The target is an ArnR1-like winged helix-turn-helix domain-containing protein from Archaea, possibly a single domain of it.

Target sequence: MKVPQEKQKYRSKGRIFADILKAVQDEGKARTTHILYKSNLSHDRLSKYLINLEESGLLVRTEDGEKVLYEITDKGQRFIAEFKRMEAFADAFGLDI

Starting nanobody, numbered sequentially along the chain: EVQLVESGGGLVQPGGSLRLSCTTSTSIDDDTLLGWYRQAPGKQRELVASIFGKGNTKYADSMKGRFTISRDNARNTVFLEMNNLTTEDTAVYYCNAVFDWRISGLNEYWGQGTQVTVSS

A model of the two together, with the target as the first chain:
Amino acid sequence: MKVPQEKQKYRSKGRIFADILKAVQDEGKARTTHILYKSNLSHDRLSKYLINLEESGLLVRTEDGEKVLYEITDKGQRFIAEFKRMEAFADAFGLDI
Amino acid sequence: EVQLVESGGGLVQPGGSLRLSCTTSTSIDDDTLLGWYRQAPGKQRELVASIFGKGNTKYADSMKGRFTISRDNARNTVFLEMNNLTTEDTAVYYCNAVFDWRISGLNEYWGQGTQVTVSS
């Protein structure tokens, strides 16, 4: 059964990516369940975003015994920084991206 | 296969209290994400409360201040203490656990649910 947490407030995909990356960055090495807790996403959607972020080189996935850890890459850190700059730029013109 | 068994549901008068328990068939730890959801007839299942680690809790706005989620990792149990119940709290309450195991990321399990009925 689907959890409706994602229906409360719409976020663009770019914002969702940035939120996930920030959650991982804040932890240094983050468990998938910690990311799920912080991201306000359904389990299925988070899984798809994590695959995409890993394939794009913004996150790296490692295994610690039977547990999975994510870490932000230099590319991922740059994405957060550039996304913040883009938001600030758009906001200066009264636009919300 | 992980199994989750809820208990503690039942019939209660408005203003009353109930304590739900959910026991997992495998060990839980601070990396296990635990939660309670509910589904009233004709409605979508909604989050009631979730807990991660020792003290990170979230509550749906309508339950805030009335409900308390807690966990006892040693007993493989998560609890939901519900106070000041109203007829709008009538629903099947489901336990949810997400384990962070190595294969395929998230491992999510649901209990079969326990009925809570608030009726005068």

Both the complexes and the binding outcomes described here are computed predictions, not measurements.

Q: The binder's W101, in CDR3, only grazes the target's E66, K67 and V68. What does W101H do?

A: It is predicted to improve binding, so H101 is carried forward. Histidine brushes only E66, and the binder's V98 and D100 lose contact with target T33. The contacts do not explain the gain.

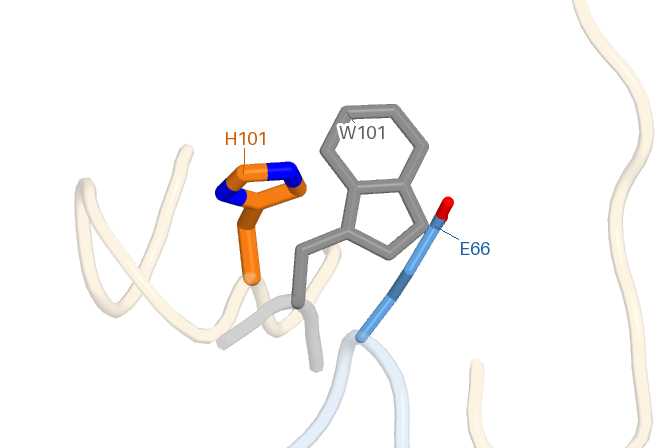
W101H beside target E66, with the old side chain gray, the new one orange and the target's residues blue. The close-ups each come from a single predicted structure, whose polar contacts are dashed; a bond that most other predictions lack is treated as absent in the text.

Q: The binder's D29 (CDR1) forms a salt bridge with target K67, and F52 (CDR2) rests against the target's helical T33, H34 and Y37. How does D29V/F52P fare?

A: It is expected to reduce affinity sharply, and the binder cannot be placed reliably. Losing the charge, losing the ring or constraining the backbone with proline could each contribute.

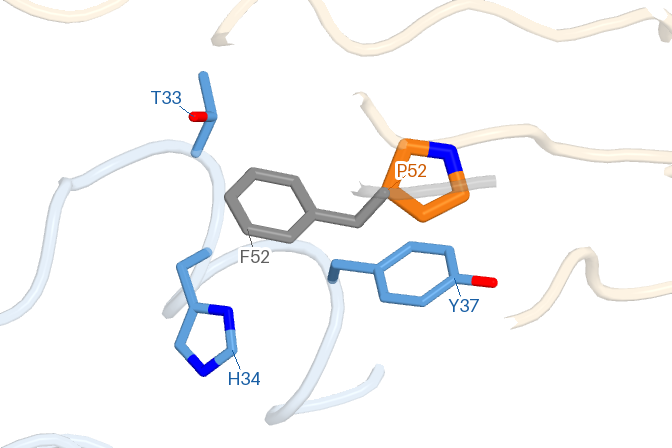
F52P with target T33, H34 and Y37.

Q: In CDR3, R102 forms a salt bridge with target E63, hydrogen-bonds to R61, G65 and E66, and touches V68. The binder's E108 hydrogen-bonds to target H43. What follows from R102E/E108S?

A: The pair underperforms the best design so far in silico. E102 loses the salt bridge and sits near the like-charged E66, while S108 touches H43 without bonding. Repulsion is a plausible cause, though the two replacements cannot be separated.

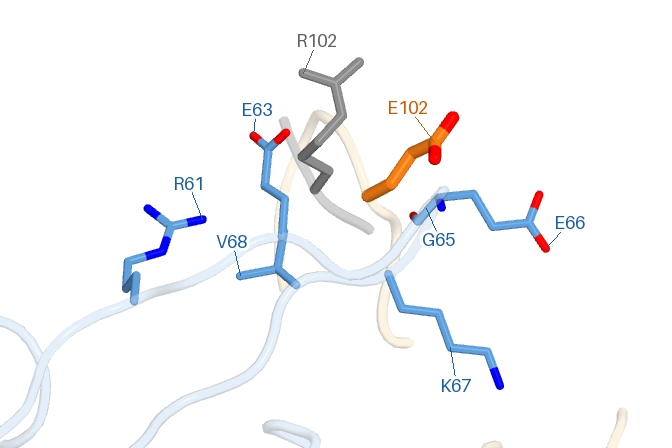
R102E with target R61, E63, G65, E66, K67 and V68.

Q: What if F52L puts a leucine where the binder's ring meets target T33, H34 and Y37?

A: Predicted binding is impaired. Leucine keeps H34 and Y37 but loses T33, although the binder's D31 gains a hydrogen bond to H34. A flat aromatic ring probably covers this helix surface better.

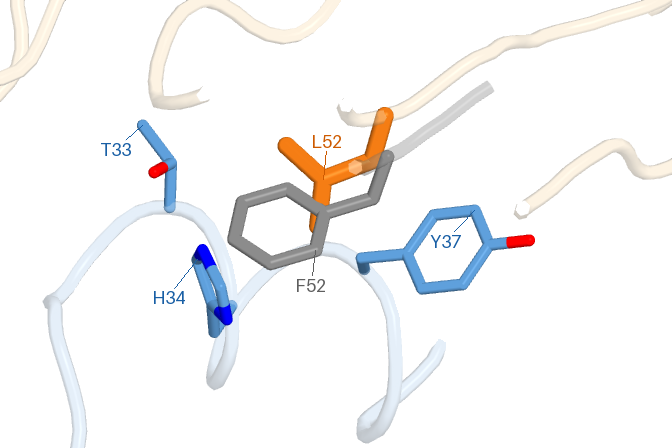
F52L with target T33, H34 and Y37.

Q: The binder's H101 makes only light contact with target E66. How does H101F compare?

A: Affinity is expected to fall. Phenylalanine also just skims E66. The binder's L47 gains contact with target K7, but R102 and E108 lose hydrogen bonds to target R61 and H43. With histidine ahead of both tryptophan and phenylalanine, a small polar ring may suit this acidic neighborhood.

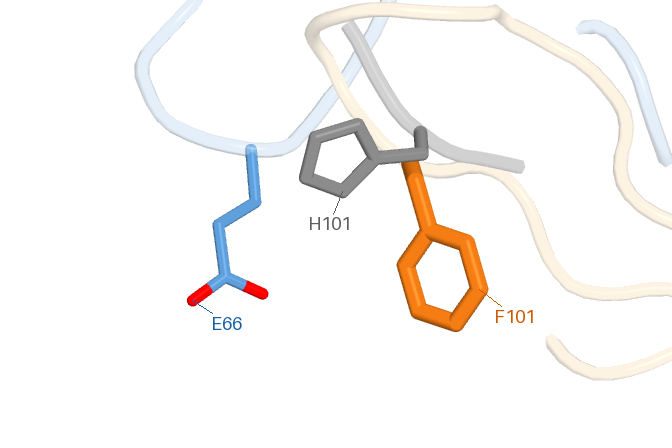
H101F beside target E66.

Q: F99, in CDR3, hardly reaches target T33. What is the effect of F99L?

A: This round underperforms in silico. Leucine has the same faint contact, so the interface offers no explanation. The ring may help support the loop's shape.

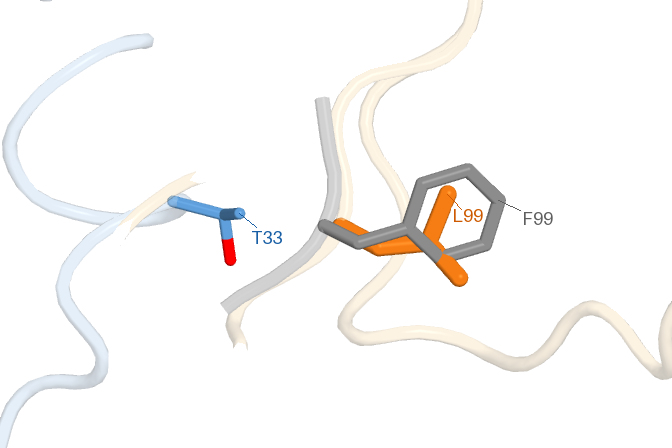
F99L beside target T33.

Q: L106, also in CDR3, lies against the target's T32, T33 and H43. What happens with L106W?

A: The replacement is predicted to impair binding. Tryptophan trades T33 for L46, S47 and L50 and hydrogen-bonds to H43, while the binder's E108 loses its own bond to H43. The wider contact may come at the cost of crowding its neighbors.

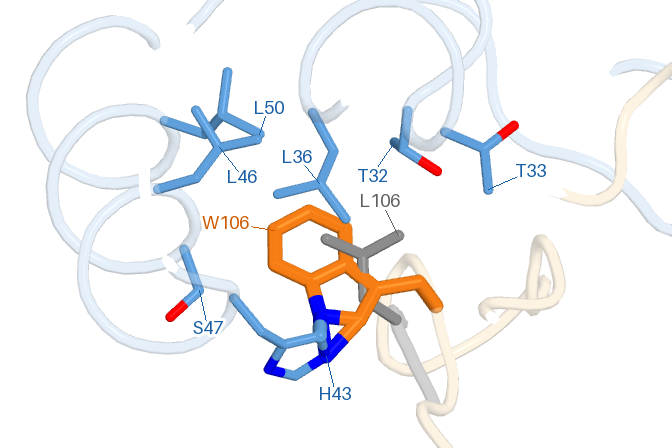
L106W with target T32, T33, L36, H43, L46, S47 and L50.

Q: The binder's L33 (CDR1) nestles against target L36 and Y37, and S50 (CDR2) grazes Y37. What comes of L33G/S50R?

A: It underperforms badly in silico, with no dependable model of the complex. Glycine removes a hydrophobic side chain and arginine adds bulk and charge nearby, so either could be responsible.

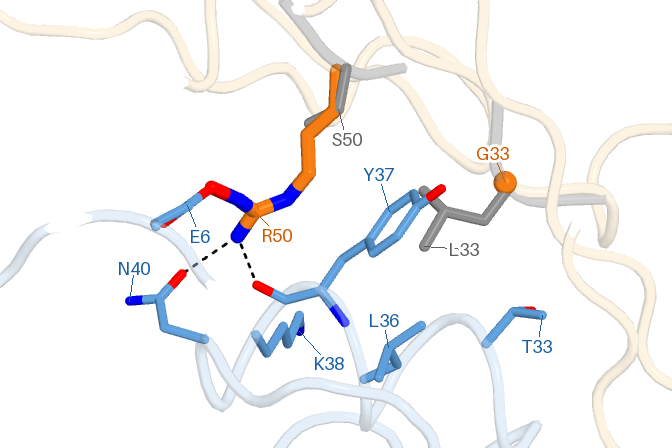
L33G/S50R with target E6, T33, L36, Y37, K38 and N40.

Q: And L33K, at the binder leucine that meets target L36 and Y37?

A: A large drop in affinity is expected. Lysine still touches both residues, but the binder's R102 loses its backbone hydrogen bond to target R61. Placing a charge against this hydrophobic patch is probably costly.

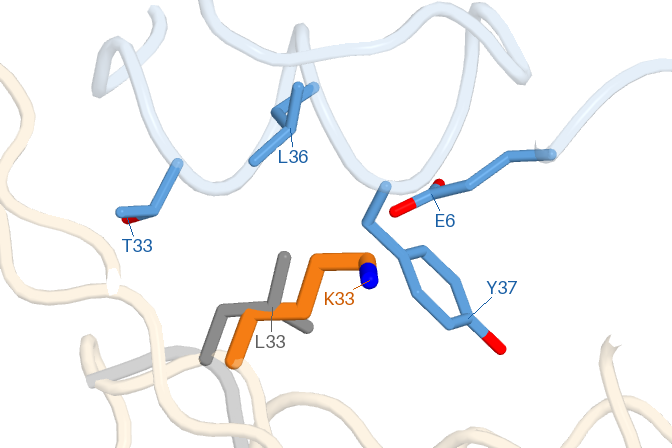
L33K with target E6, T33, L36 and Y37.

Q: In CDR2, F52 covers target T33, H34 and Y37, while K58 lies along Y37 and hydrogen-bonds to its backbone and to N40. How does F52I/K58N do?

A: Together they are predicted to impair binding. Isoleucine touches the same residues as the ring, but asparagine keeps only the contact with Y37, without the hydrogen bonds. The binder's R102 also loses its salt bridge to target E63. Lysine's reach may matter, but neither replacement is isolated.

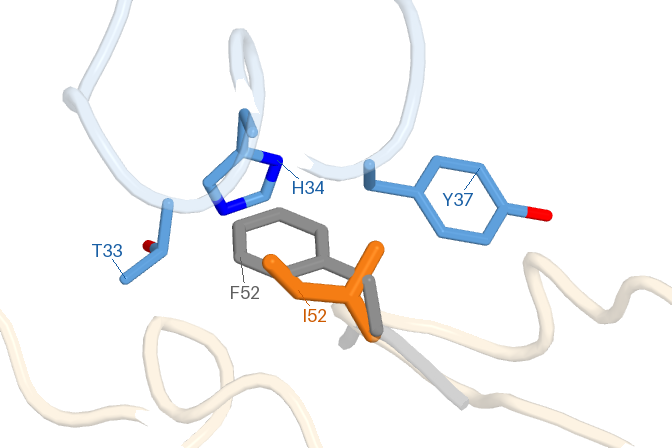
F52I with target T33, H34 and Y37.

Q: The binder's E108 touches target H43 and hydrogen-bonds to it. What does E108L bring?

A: Predicted binding is about the same, and the best design so far keeps E108. Leucine stays against H43 and adds target V3, which may offset the lost hydrogen bond.

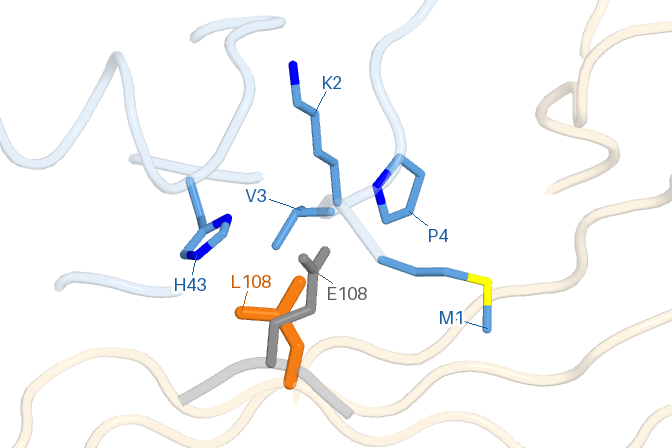
E108L with target M1, K2, V3, P4 and H43.

Q: D100, in CDR3, sits against target T32 and hydrogen-bonds to it. What is the result of D100V?

A: Binding is predicted to be severely impaired, and the binder's placement becomes uncertain. Valine's side chain cannot hydrogen-bond, which probably matters at this polar start of a target helix.

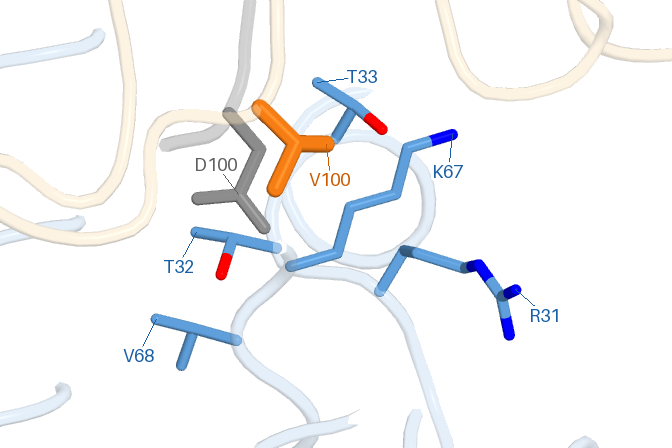
D100V with target R31, T32, T33, K67 and V68.

Q: How does E108W affect the binder position that bonds to target H43?

A: It is expected to reduce affinity. Tryptophan leaves H43 and leans on target L36. Since leucine is tolerated, the likely problem is bulk or losing H43 altogether, rather than losing the charge.

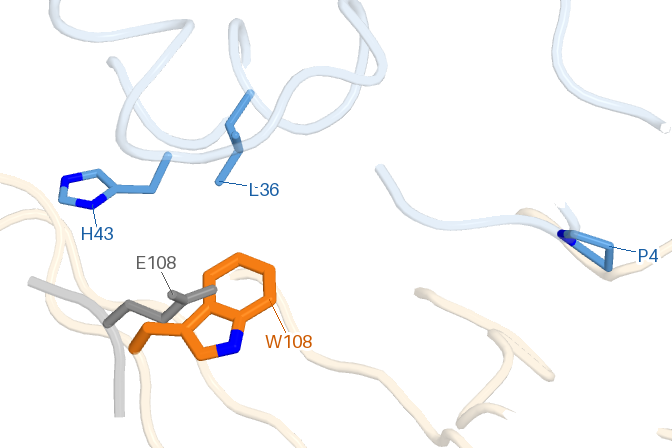
E108W with target P4, L36 and H43.

Q: What about D100W, which puts a large ring in place of the binder aspartate bonded to target T32?

A: It underperforms by a wide margin in silico, and no trustworthy arrangement emerges. The ring probably neither fits the site nor replaces the carboxylate's bonding.

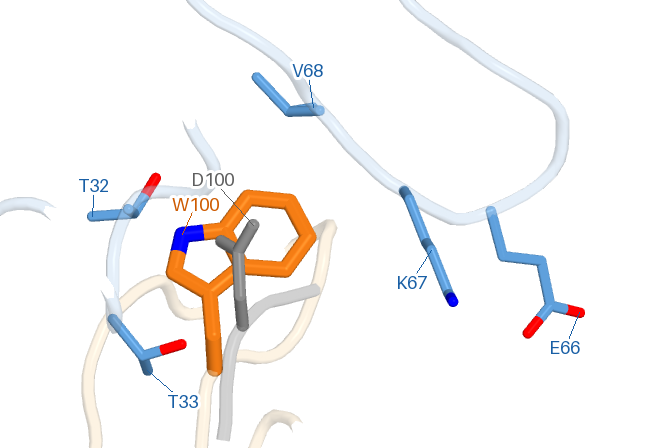
D100W with target T32, T33, E66, K67 and V68.

Q: How does D100I fare at the same contact with target T32?

A: Expected affinity falls steeply, again without a reliable complex. Hydrophobic side chains of different sizes all do poorly, suggesting a need for aspartate's chemistry.

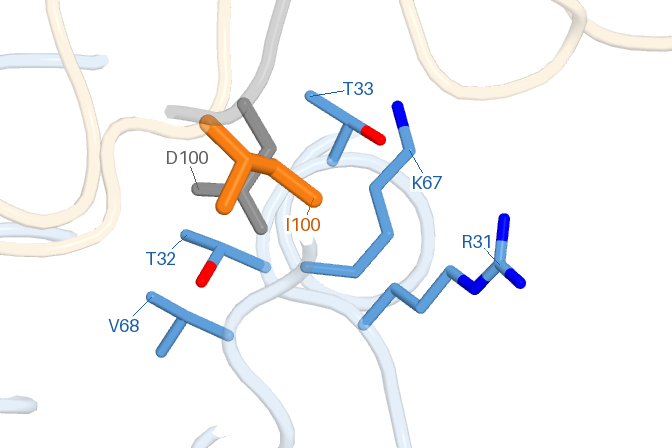
D100I with target R31, T32, T33, K67 and V68.

Q: The binder's K58 hydrogen-bonds to target N40 and the Y37 backbone, and rests against Y37. What does K58S do?

A: The prediction is for impaired binding. Serine only brushes Y37. Like asparagine, it seems too short to make lysine's hydrogen bonds.

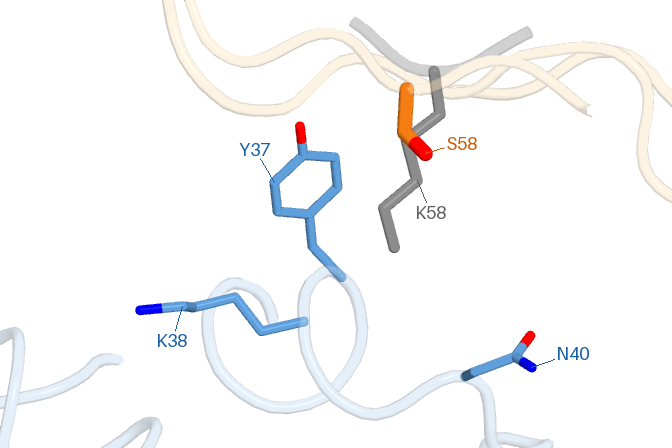
K58S with target Y37, K38 and N40.

Q: The binder's R102 pairs with target E63 and contacts R61, G65, E66 and V68, while nearby S104 has no lasting target contact. What happens with R102K/S104P?

A: The pair outperforms the best design so far in silico, and both replacements are kept. Lysine retains the E63 salt bridge and the backbone bonds to R61 and E66, while proline has no stable contact of its own. The binder's V98 gains target T33 and H43, D100 gains K67 but loses its bond to T32, and L106 leaves T32 and T33. Proline may stiffen CDR3 in a useful shape, but neither replacement can be credited alone.

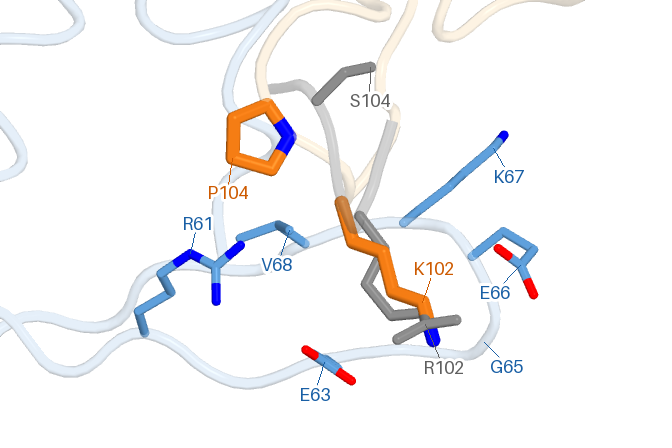
R102K/S104P with target R61, E63, G65, E66, K67 and V68.

Q: V98, in CDR3, now touches the target's T33, L36 and H43. How does V98E compare?

A: It is expected to enhance affinity greatly, and E98 is carried forward. Glutamate gives up T33 and L36 but hydrogen-bonds to H43. The binder's D100 gains hydrogen bonds to the backbone of target T32 and T33 and to the T33 side chain, while D29 and D31 lose salt bridges to target K67. Anchoring on H43 may seat CDR3 better against the helix start.

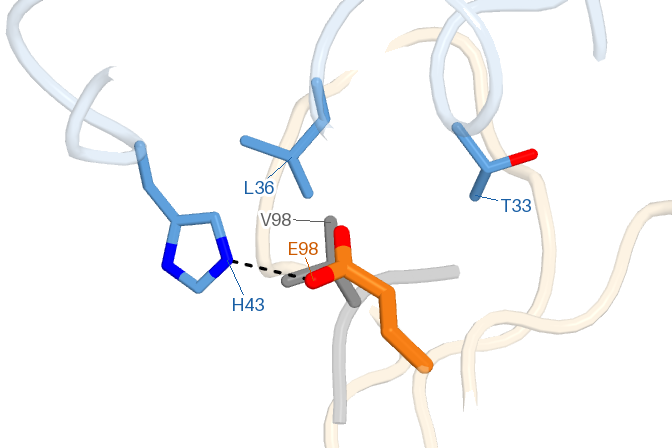
V98E with target T33, L36 and H43.

Q: Alongside its hydrogen bonds to target T32 and T33, the binder's D100 now forms a salt bridge with R31 and touches K67. What follows from D100Q?

A: It is predicted to impair binding heavily. The binder shifts, and glutamine keeps the backbone bonds and adds one to target V68, but loses the R31 salt bridge and the bond to the T33 side chain. The binder's H101 and K102 lose contacts too. Polarity alone seems insufficient: aspartate's short reach and negative charge probably both matter.

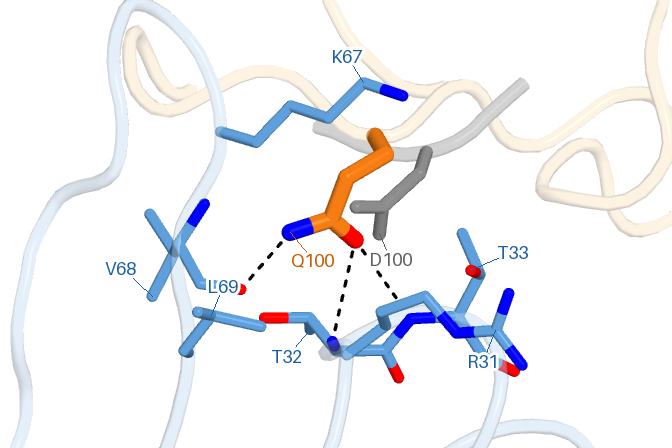
D100Q with target R31, T32, T33, K67, V68 and L69.

The best design overall carries V98E/W101H/R102K/S104P. It far outperforms the starting nanobody in silico, and its interface is modeled with confidence.

Final sequence: EVQLVESGGGLVQPGGSLRLSCTTSTSIDDDTLLGWYRQAPGKQRELVASIFGKGNTKYADSMKGRFTISRDNARNTVFLEMNNLTTEDTAVYYCNAEFDHKIPGLNEYWGQGTQVTVSS

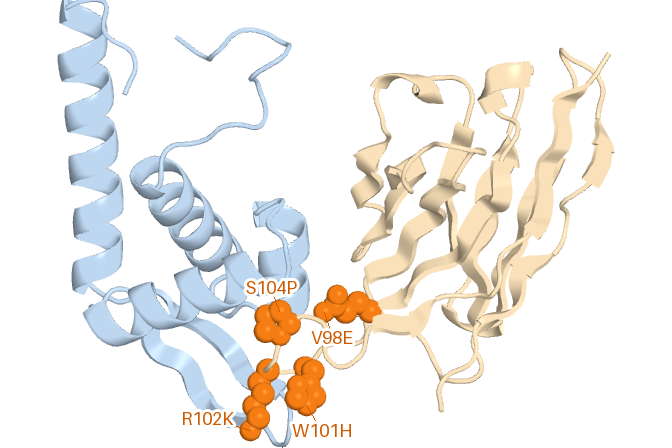
The whole final complex, with the target pale blue, the binder pale orange and the side chains that differ from the start as orange spheres.

Q: What does this target want from a binder?

A: The predictions favor acidic CDR3 side chains at the target's polar helix sites. Aspartate at binder position 100 pairs with target R31 and bonds to T32 and T33, and glutamate at 98 bonds to target H43. The binder's D31 also engages R31. The favored loop has histidine at 101, a positive side chain at 102 facing target E63, and proline at 104, which in the final model touches target T32, H43 and L46. Lysine 102 and proline 104 are supported only as a pair.

Around target L36 and Y37, the predictions favor a hydrophobic leucine at binder position 33, an aromatic ring at 52, and a long lysine at 58 that reaches target N40. The binder's N56 and T57 add backbone hydrogen bonds to Y37. Phenylalanine is preferred to leucine at binder position 99, while 108 accepts glutamate or leucine.

The predictions most strongly disfavor hydrophobic residues or glutamine at binder position 100, and lysine at 33. They also argue against aliphatic residues at 52, short side chains at 58, larger rings at 101, tryptophan at 106 or 108, and probably a negative charge at 102.